Binder variants against an alphaproteobacterial chain J protein

The target is a protein from Alphaproteobacteria annotated as NADH dehydrogenase I-ubiquinone oxidoreductase subunit 6, chain J.

Target sequence, possibly a single domain: MNKNDLISKVAGDTGLTKSDAANAIESVLDTITAQLASGGEVRLIGFGTFLVTRRNASTGRNPQTGAAIQIPASNQPKFRAGKALKEAANR

The site spans helices, strands and their connecting loops, with nonpolar side chains among charged and polar ones. The design is a 93-residue minibinder with three helices and an acidic loop between the second and third.

Starting binder: SSALEKAYEINKAIAQAAALAQGASPAEAAVIGLTMATALYLLFRDLADNMPDDGGDDDDGDMSPEEFKKTLESTAKILSEVVKKYLKKLKKQ

Backbone model:
């Protein structure tokens, strides 16, 4: 499902115009993006949690040569579905 | 279905309360609550269907009273920000 499909579904389900539904969805997405960028999490009770985990820089080895390989630090976004959504998705 | 309905209604009530606190009329707040709960439900349901589960399970069914309160507070902060952005966009229409 793409963003435009989501906007249409929200508008249909709520009776809003597509413009108002788009504003609502953009407000949600903007809030999630800003919170993750600040290192926070987005936890919506019953629906789920967006979070970022930090993978620290590390050193691996090339198994062919034995040479050290540097693995840089990175931020990894993750989604954990809430119980209610998991039950709905599996029915 | 009742668990999903409870989740929907809790998030709707929080968004409605946030809208009231930010100056929306009771009628506007009710519409905002419905709108936000619907948008969040559809977005998160789509994510649950289409994203790999690679971070472990969200065990929100066995939360301690402290975790439950913290989760509600976190949800309220997020919904307040969403409502703030949405009201700002409506004023520009």
């Amino acid at each position: 499902m793409n963003k435009n499909d989501l906007i249409s579904k929200v508008a249909g389900d709520t009776g809003l115009t597509k413009s108002d539904a788009a504003n609502a969805i953009e407000s949600v997405l903007d809030t999630i993006t800003a919170q993750l960028a600040s290192g926070g999490e987005v936890r919506l009770i019953g629906f789920g949690t967006f979070l970022v985990t930090r993978r620290n820089a590390s050193t691996g080895r090339n198994p062919q040569t034995g040479a050290a390989i540097q693995i840089p630090a990175s931020n990894q976004p993750k989604f954990r579905a809430g119980k209610a959504l998991k039950e709905a998705a599996n029915r | 279905s009742s668990a999903l309905e409870k989740a929907y209604e809790i998030n709707k009530a929080i968004a409605q309360a946030a809208a009231l606190a930010q100056g929306a009329s009771p009628a506007e707040a009710a519409v905002i609550g419905l709108t936000m709960a619907t948008a969040l439900y559809l977005l998160f349901r789509d994510l649950a269907d289409n994203m790999p589960d690679d971070g472990g399970d969200d065990d929100d069914g066995d939360m301690s009273p402290e975790e439950f309160k913290k989760t509600l507070e976190s949800t309220a902060k997020i919904l307040s920000e969403v409502v703030k952005k949405y009201l700002k966009k409506l004023k520009k229409q």

All structures and binding outcomes here are computed, and none has been measured. Each variant is built on the incumbent, the best design so far, and compared with it. Mutations carry forward only when a variant becomes the incumbent. Residues belong to the binder unless marked as the target's.

Variant 1. E81D is predicted to be neutral for binding. Glu81 on helix 3 only grazes target Thr31, and the shorter aspartate does the same with the same charge. The starting design remains the incumbent.

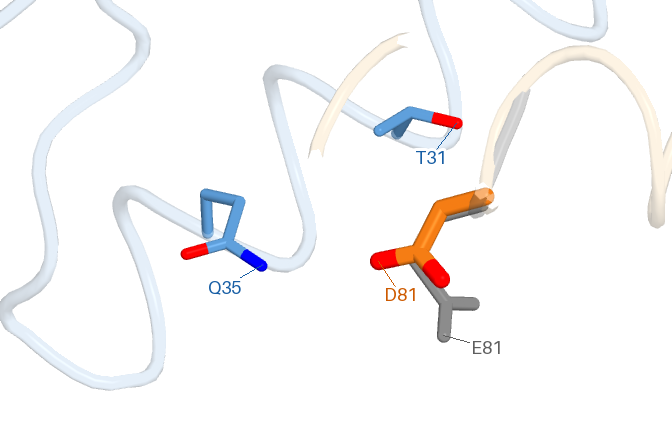
E81D near target Thr31 and Gln35, with the old side chain in gray, the new one in orange and target residues in blue. Dashes in these pictures mark polar contacts in a single prediction; the text counts only contacts that most of the models share.

Variant 2. The double mutation A3Y+L40K greatly weakens predicted binding. Ala3 on helix 1 lies at the fringe of the site, while Leu40 on helix 2 rests against target Val28, Leu44 and Phe47. The variant cannot be placed reliably on the target. A charge in that nonpolar patch is the likely cause, though the bulky tyrosine may contribute.

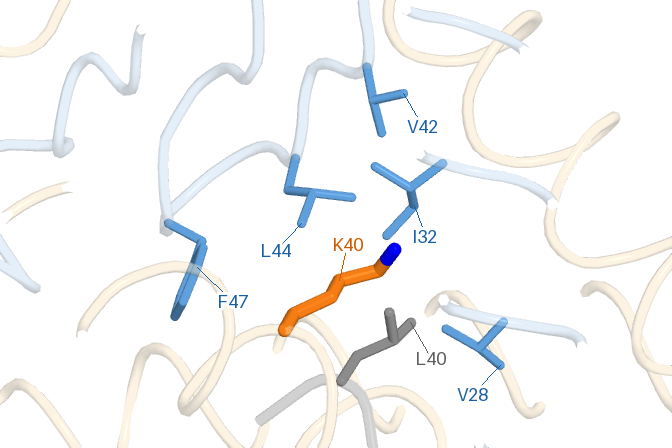
L40K with target Val28, Ile32, Val42, Leu44 and Phe47.

Variant 3. With S74A, the modelled association seems to hold. Serine and alanine at this helix 3 position both just brush target Arg43, which suggests that the hydroxyl contributes little.

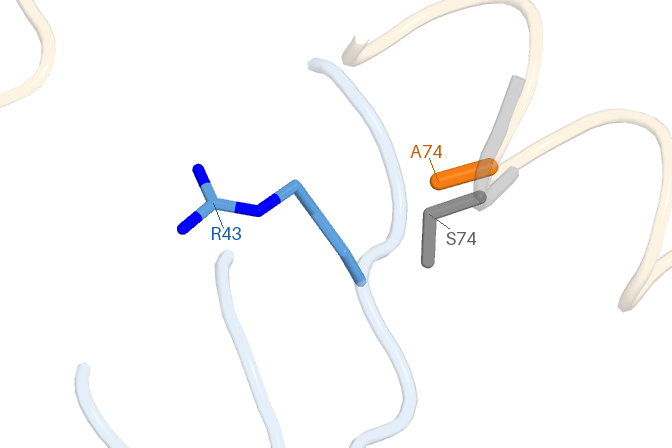
S74A beside target Arg43.

Variant 4. Introducing Y41M increases predicted affinity, and this variant becomes the incumbent. Tyr41 on helix 2 lies against target Phe47 and Leu85, and methionine keeps only the Phe47 contact. Elsewhere, Lys85 reaches target Thr31. A flexible nonpolar chain may fit more easily than a rigid phenol, but the contacts alone do not explain the gain.

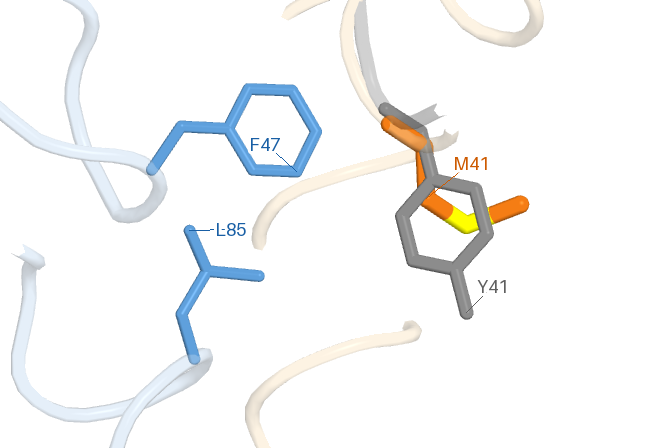
Y41M with target Phe47 and Leu85.

Variant 5. Y8N+V82E is computed to be highly unfavorable for binding. Tyr8 on helix 1 only skims target Phe47, whereas Val82 on helix 3 sits against target Ser27, Val28 and Thr31. No dependable model of the new complex emerges. Burying a carboxylate in place of valine is plausibly costly, but the effects of the two mutations cannot be separated.

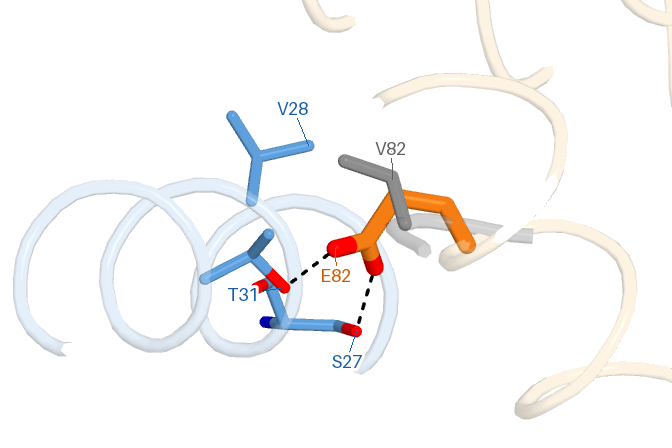
V82E with target Ser27, Val28 and Thr31.

Variant 6. The pair L40I+K85Y weakens predicted binding. Ile40 keeps leucine's partners, target Val28, Leu44 and Phe47. On helix 3, Lys85 lies along target Ser27, Asp30 and Thr31, a surface that tyrosine hardly engages, and the salt bridge from Lys89 to target Asp30 also disappears. The cost could come from removing a positive charge near that acid, from isoleucine's different branching, or from both.

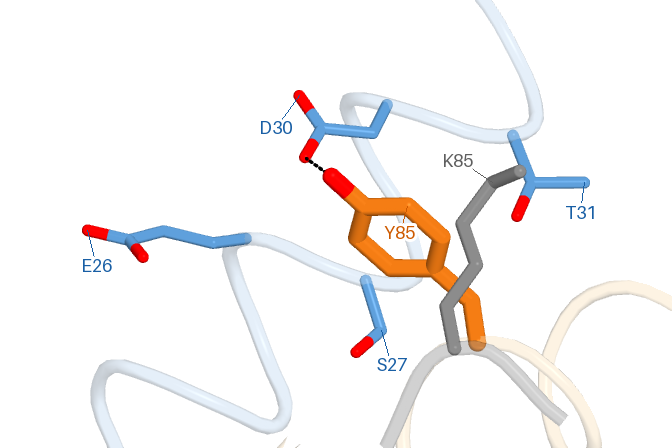
K85Y with target Glu26, Ser27, Asp30 and Thr31.

Variant 7. With K89H, the computed association appears steady. Lys89, near the end of helix 3, touches target Asn23, Glu26 and Ser27 and forms a salt bridge with target Asp30. Histidine retains only the Asn23 contact, so the ion pair seems dispensable.

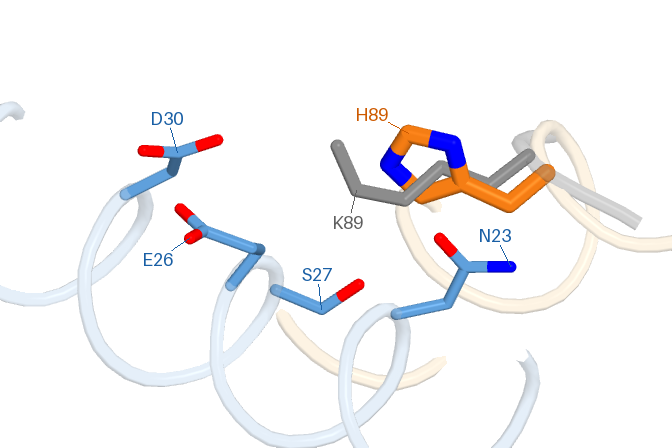
K89H with target Asn23, Glu26, Ser27 and Asp30.

Variant 8. Introducing K89L leaves predicted affinity about the same. Leucine likewise contacts only target Asn23. Since a side chain with no polar group serves about as well as lysine, the salt bridge probably adds little, as is common when water competes for the charges.

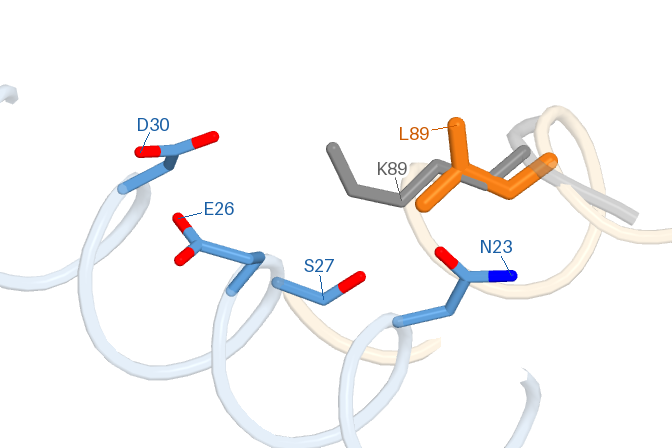
K89L with target Asn23, Glu26, Ser27 and Asp30.

Variant 9. F44N is predicted to be very unfavorable for binding. Phe44 on helix 2 occupies a pocket lined by target Leu44, Phe47, Gly48, Phe50, Phe79 and Leu85. Asparagine reaches only target Phe47 and Phe79, and nearby Leu40 loses its contact with target Phe47. A small polar amide probably underfills this pocket and finds little to replace its hydrogen bonds to water.

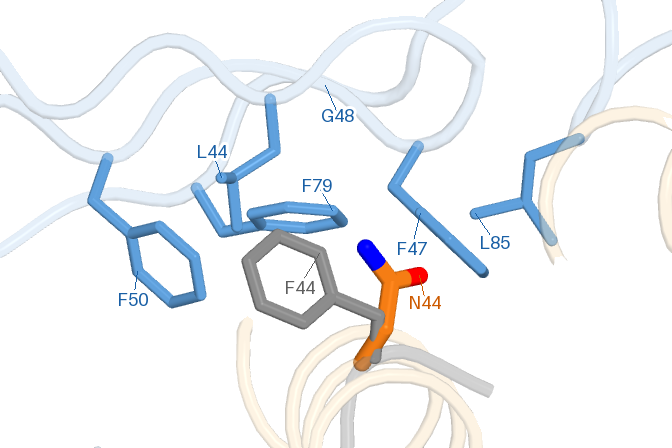
F44N with target Leu44, Phe47, Gly48, Phe50, Phe79 and Leu85.

Variant 10. The mutation F44L strengthens predicted binding and joins Y41M in the incumbent. Leucine still meets target Phe47, Phe50 and Phe79, though it gives up the rest of the pocket. Elsewhere, Ile10 gains contact with target Ile45, and Asp58 forms a backbone hydrogen bond with target Ala81. A smaller side chain that stays nonpolar may let the binder seat itself better.

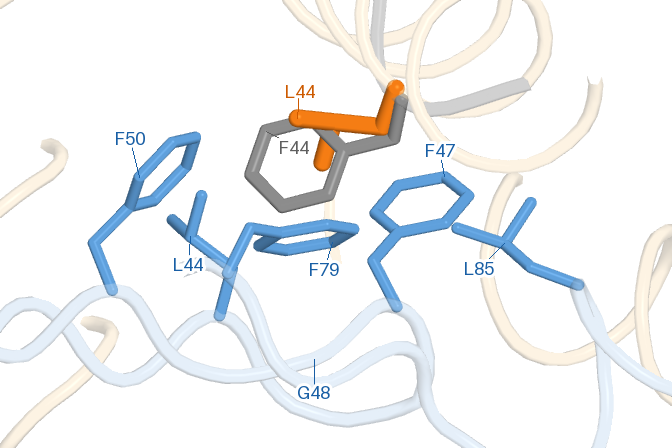
F44L with target Leu44, Phe47, Gly48, Phe50, Phe79 and Leu85.

Variant 11. With D58Q+V82Q, the modelled association seems to deteriorate sharply. In the incumbent, loop residue Asp58 hydrogen-bonds to target Thr49 and Ala81 and rests on target Gly48 and Arg80, while Val82 meets the target helix around Val28. The variant's binding position is too uncertain to assign contacts. As in variant 5, a longer polar residue replaces Val82, but disruption of the loop could also explain the loss.

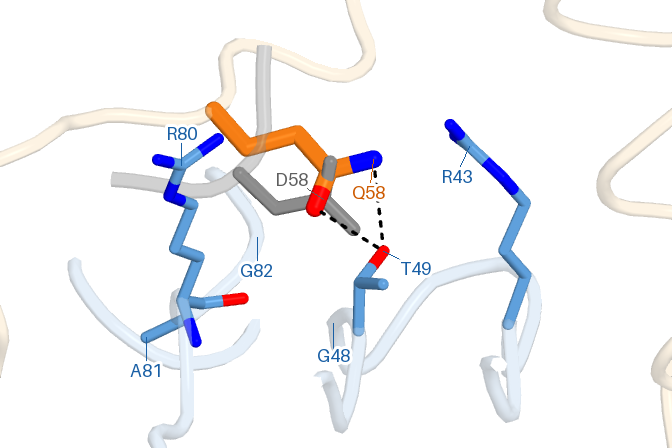
D58Q with target Arg43, Gly48, Thr49, Arg80, Ala81 and Gly82.

Variant 12. Introducing Y86N greatly decreases predicted affinity. Tyr86 on helix 3 covers target Asn23 and Ala24, and its backbone hydrogen-bonds to target Ser27. Asparagine makes only glancing contact with these residues. The ring's broad surface probably supports this end of the helix in a way that a short amide cannot.

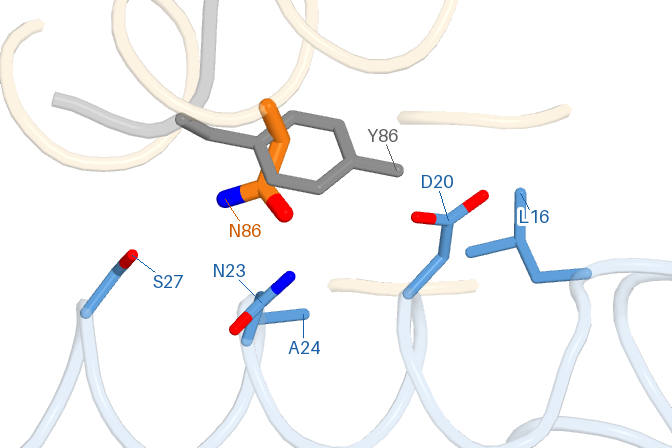
Y86N with target Leu16, Asp20, Asn23, Ala24 and Ser27.

Variant 13. T35L is expected to be neutral for binding. Thr35 on helix 2 touches target Leu16, and leucine extends to target Asp20 and Ala24 as well. Meanwhile, Gln93 loses its hydrogen bond to target Asp20, which may offset the added packing.

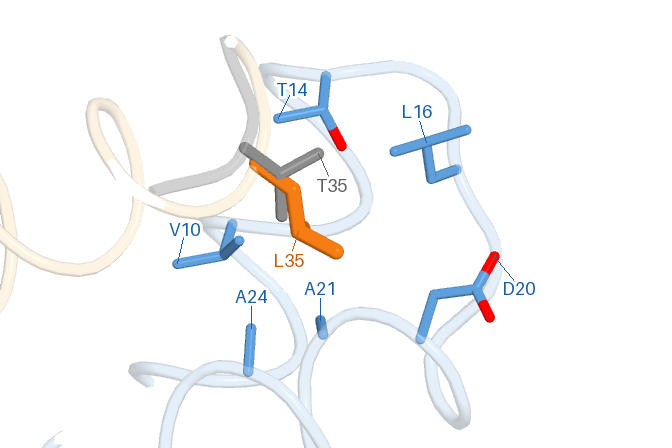
T35L with target residues including Leu16, Asp20 and Ala24.

Variant 14. The mutation A39I strengthens computed binding and is carried into the incumbent. Ala39 on helix 2 scarcely reaches target Val10 and Ile25. Isoleucine presses against both and against target Ala24 and Val28, although Leu40 loses target Val28 and Leu42 loses target Val10. The larger branched side chain appears to fill a nonpolar hollow that alanine leaves open.

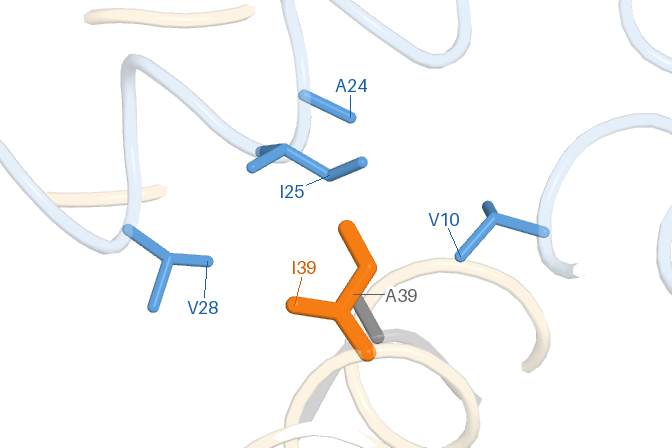
A39I with target Val10, Ala24, Ile25 and Val28.

Variant 15. With D60I, the predicted association seems to hold. In the incumbent, Asp60 in the loop is only loosely near target Lys83, while isoleucine settles against target Ile45 and Gly46. The change of partners suggests a mobile loop, where the cost of rearranging may cancel the benefit of new contacts.

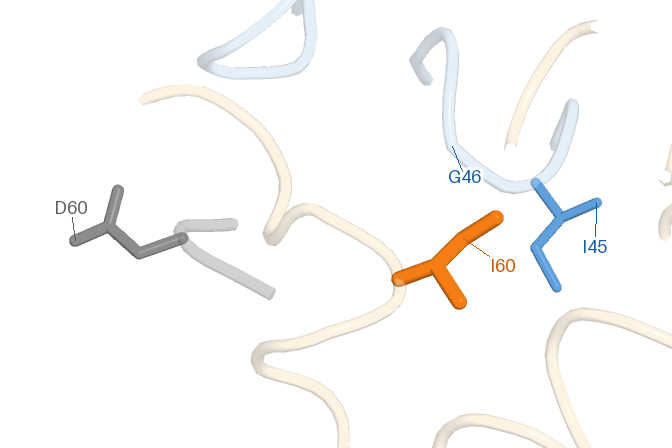
D60I near target Ile45 and Gly46, with the old binder laid onto the new pose.

Variant 16. Introducing L44F decreases predicted affinity. The restored phenylalanine regains target Leu44 and Leu85, but elsewhere Leu4 parts from target Ala84, Arg45 parts from target Leu85, and Lys89 loses its salt bridge to target Asp30. In line with variant 10, the ring may win local contacts at the expense of overall fit. The incumbent keeps leucine.

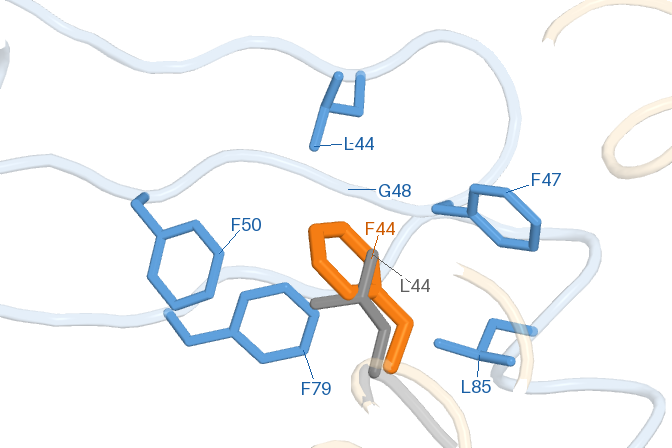
L44F with target Leu44, Phe47, Gly48, Phe50, Phe79 and Leu85.

Variant 17. I78N is computed to be neutral for binding. Ile78 on helix 3 leans on target Gln35 and Val42. Asparagine keeps the Val42 contact and adds a hydrogen bond to the backbone of target Arg43, which may compensate for the lost packing.

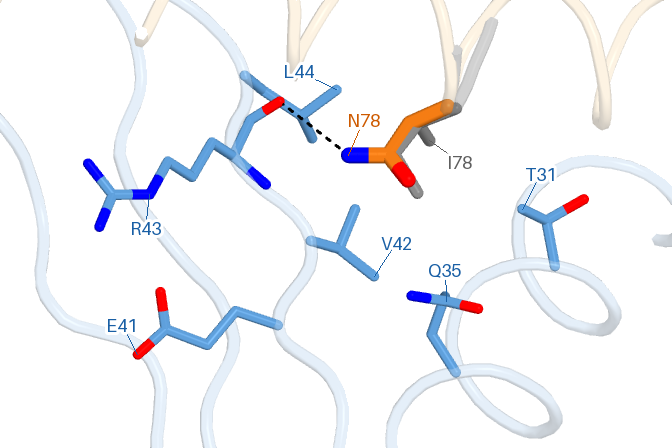
I78N with target residues including Gln35, Val42 and Arg43.

Variant 18. The mutation T71A leaves predicted binding much as it is. Threonine and alanine at this helix 3 position both contact target Ile45, so a methyl group appears to be enough.

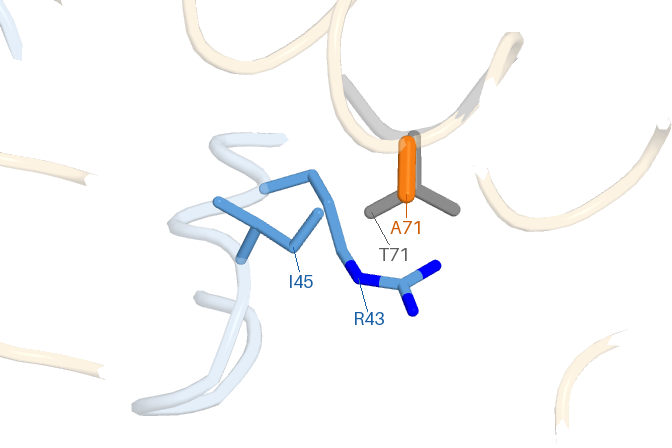
T71A with target Arg43 and Ile45.

Variant 19. With R45L+D49K, the modelled association seems to improve, and the pair enters the incumbent. Both positions lie on helix 2 and face the target's last helix. Arg45 contacts only target Leu85, while leucine also covers target Ala88 and Ala89. Lys49 rests on target Ala89, which aspartate hardly reaches. Leucine and the hydrocarbon stem of lysine plausibly suit this nonpolar face, though neither mutation is tested alone.

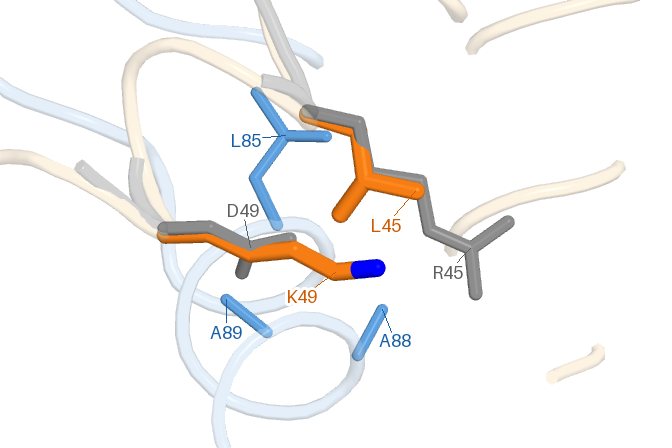
R45L+D49K with target Leu85, Ala88 and Ala89.

The best design overall is variant 19, which carries A39I+Y41M+F44L+R45L+D49K. It is predicted to bind far better than the start, and its interface is modelled with confidence.

Final binder: SSALEKAYEINKAIAQAAALAQGASPAEAAVIGLTMATILMLLLLDLAKNMPDDGGDDDDGDMSPEEFKKTLESTAKILSEVVKKYLKKLKKQ

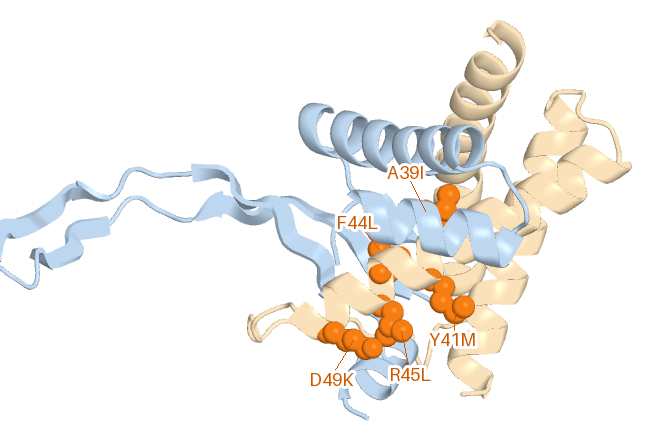
The final complex, with the target in pale blue, the binder in pale orange and side chains that differ from the start as orange spheres.

The predictions favor a binder whose second helix presents well-fitted nonpolar side chains. Position 39 prefers isoleucine to alanine against target Val10, Ala24, Ile25 and Val28, and position 41 prefers methionine to tyrosine beside target Phe47. Among target Phe47, Phe50 and Phe79, position 44 does best with leucine, less well with phenylalanine and far worse with asparagine. Leu45 and Lys49 are favored together against the target's last helix, and helix 3 benefits from the ring of Tyr86 over target Asn23 and Ala24.

They also favor keeping nonpolar Leu40 and Val82, hydrogen-bonding Asp58 and positively charged Lys85, although the evidence for these comes only from paired mutations. Positions 35, 60, 71, 74, 78, 81 and 89 tolerate the replacements tried. The predictions argue most strongly against small polar side chains at 44 and 86 and, less certainly, against charged or polar ones at 40 and 82.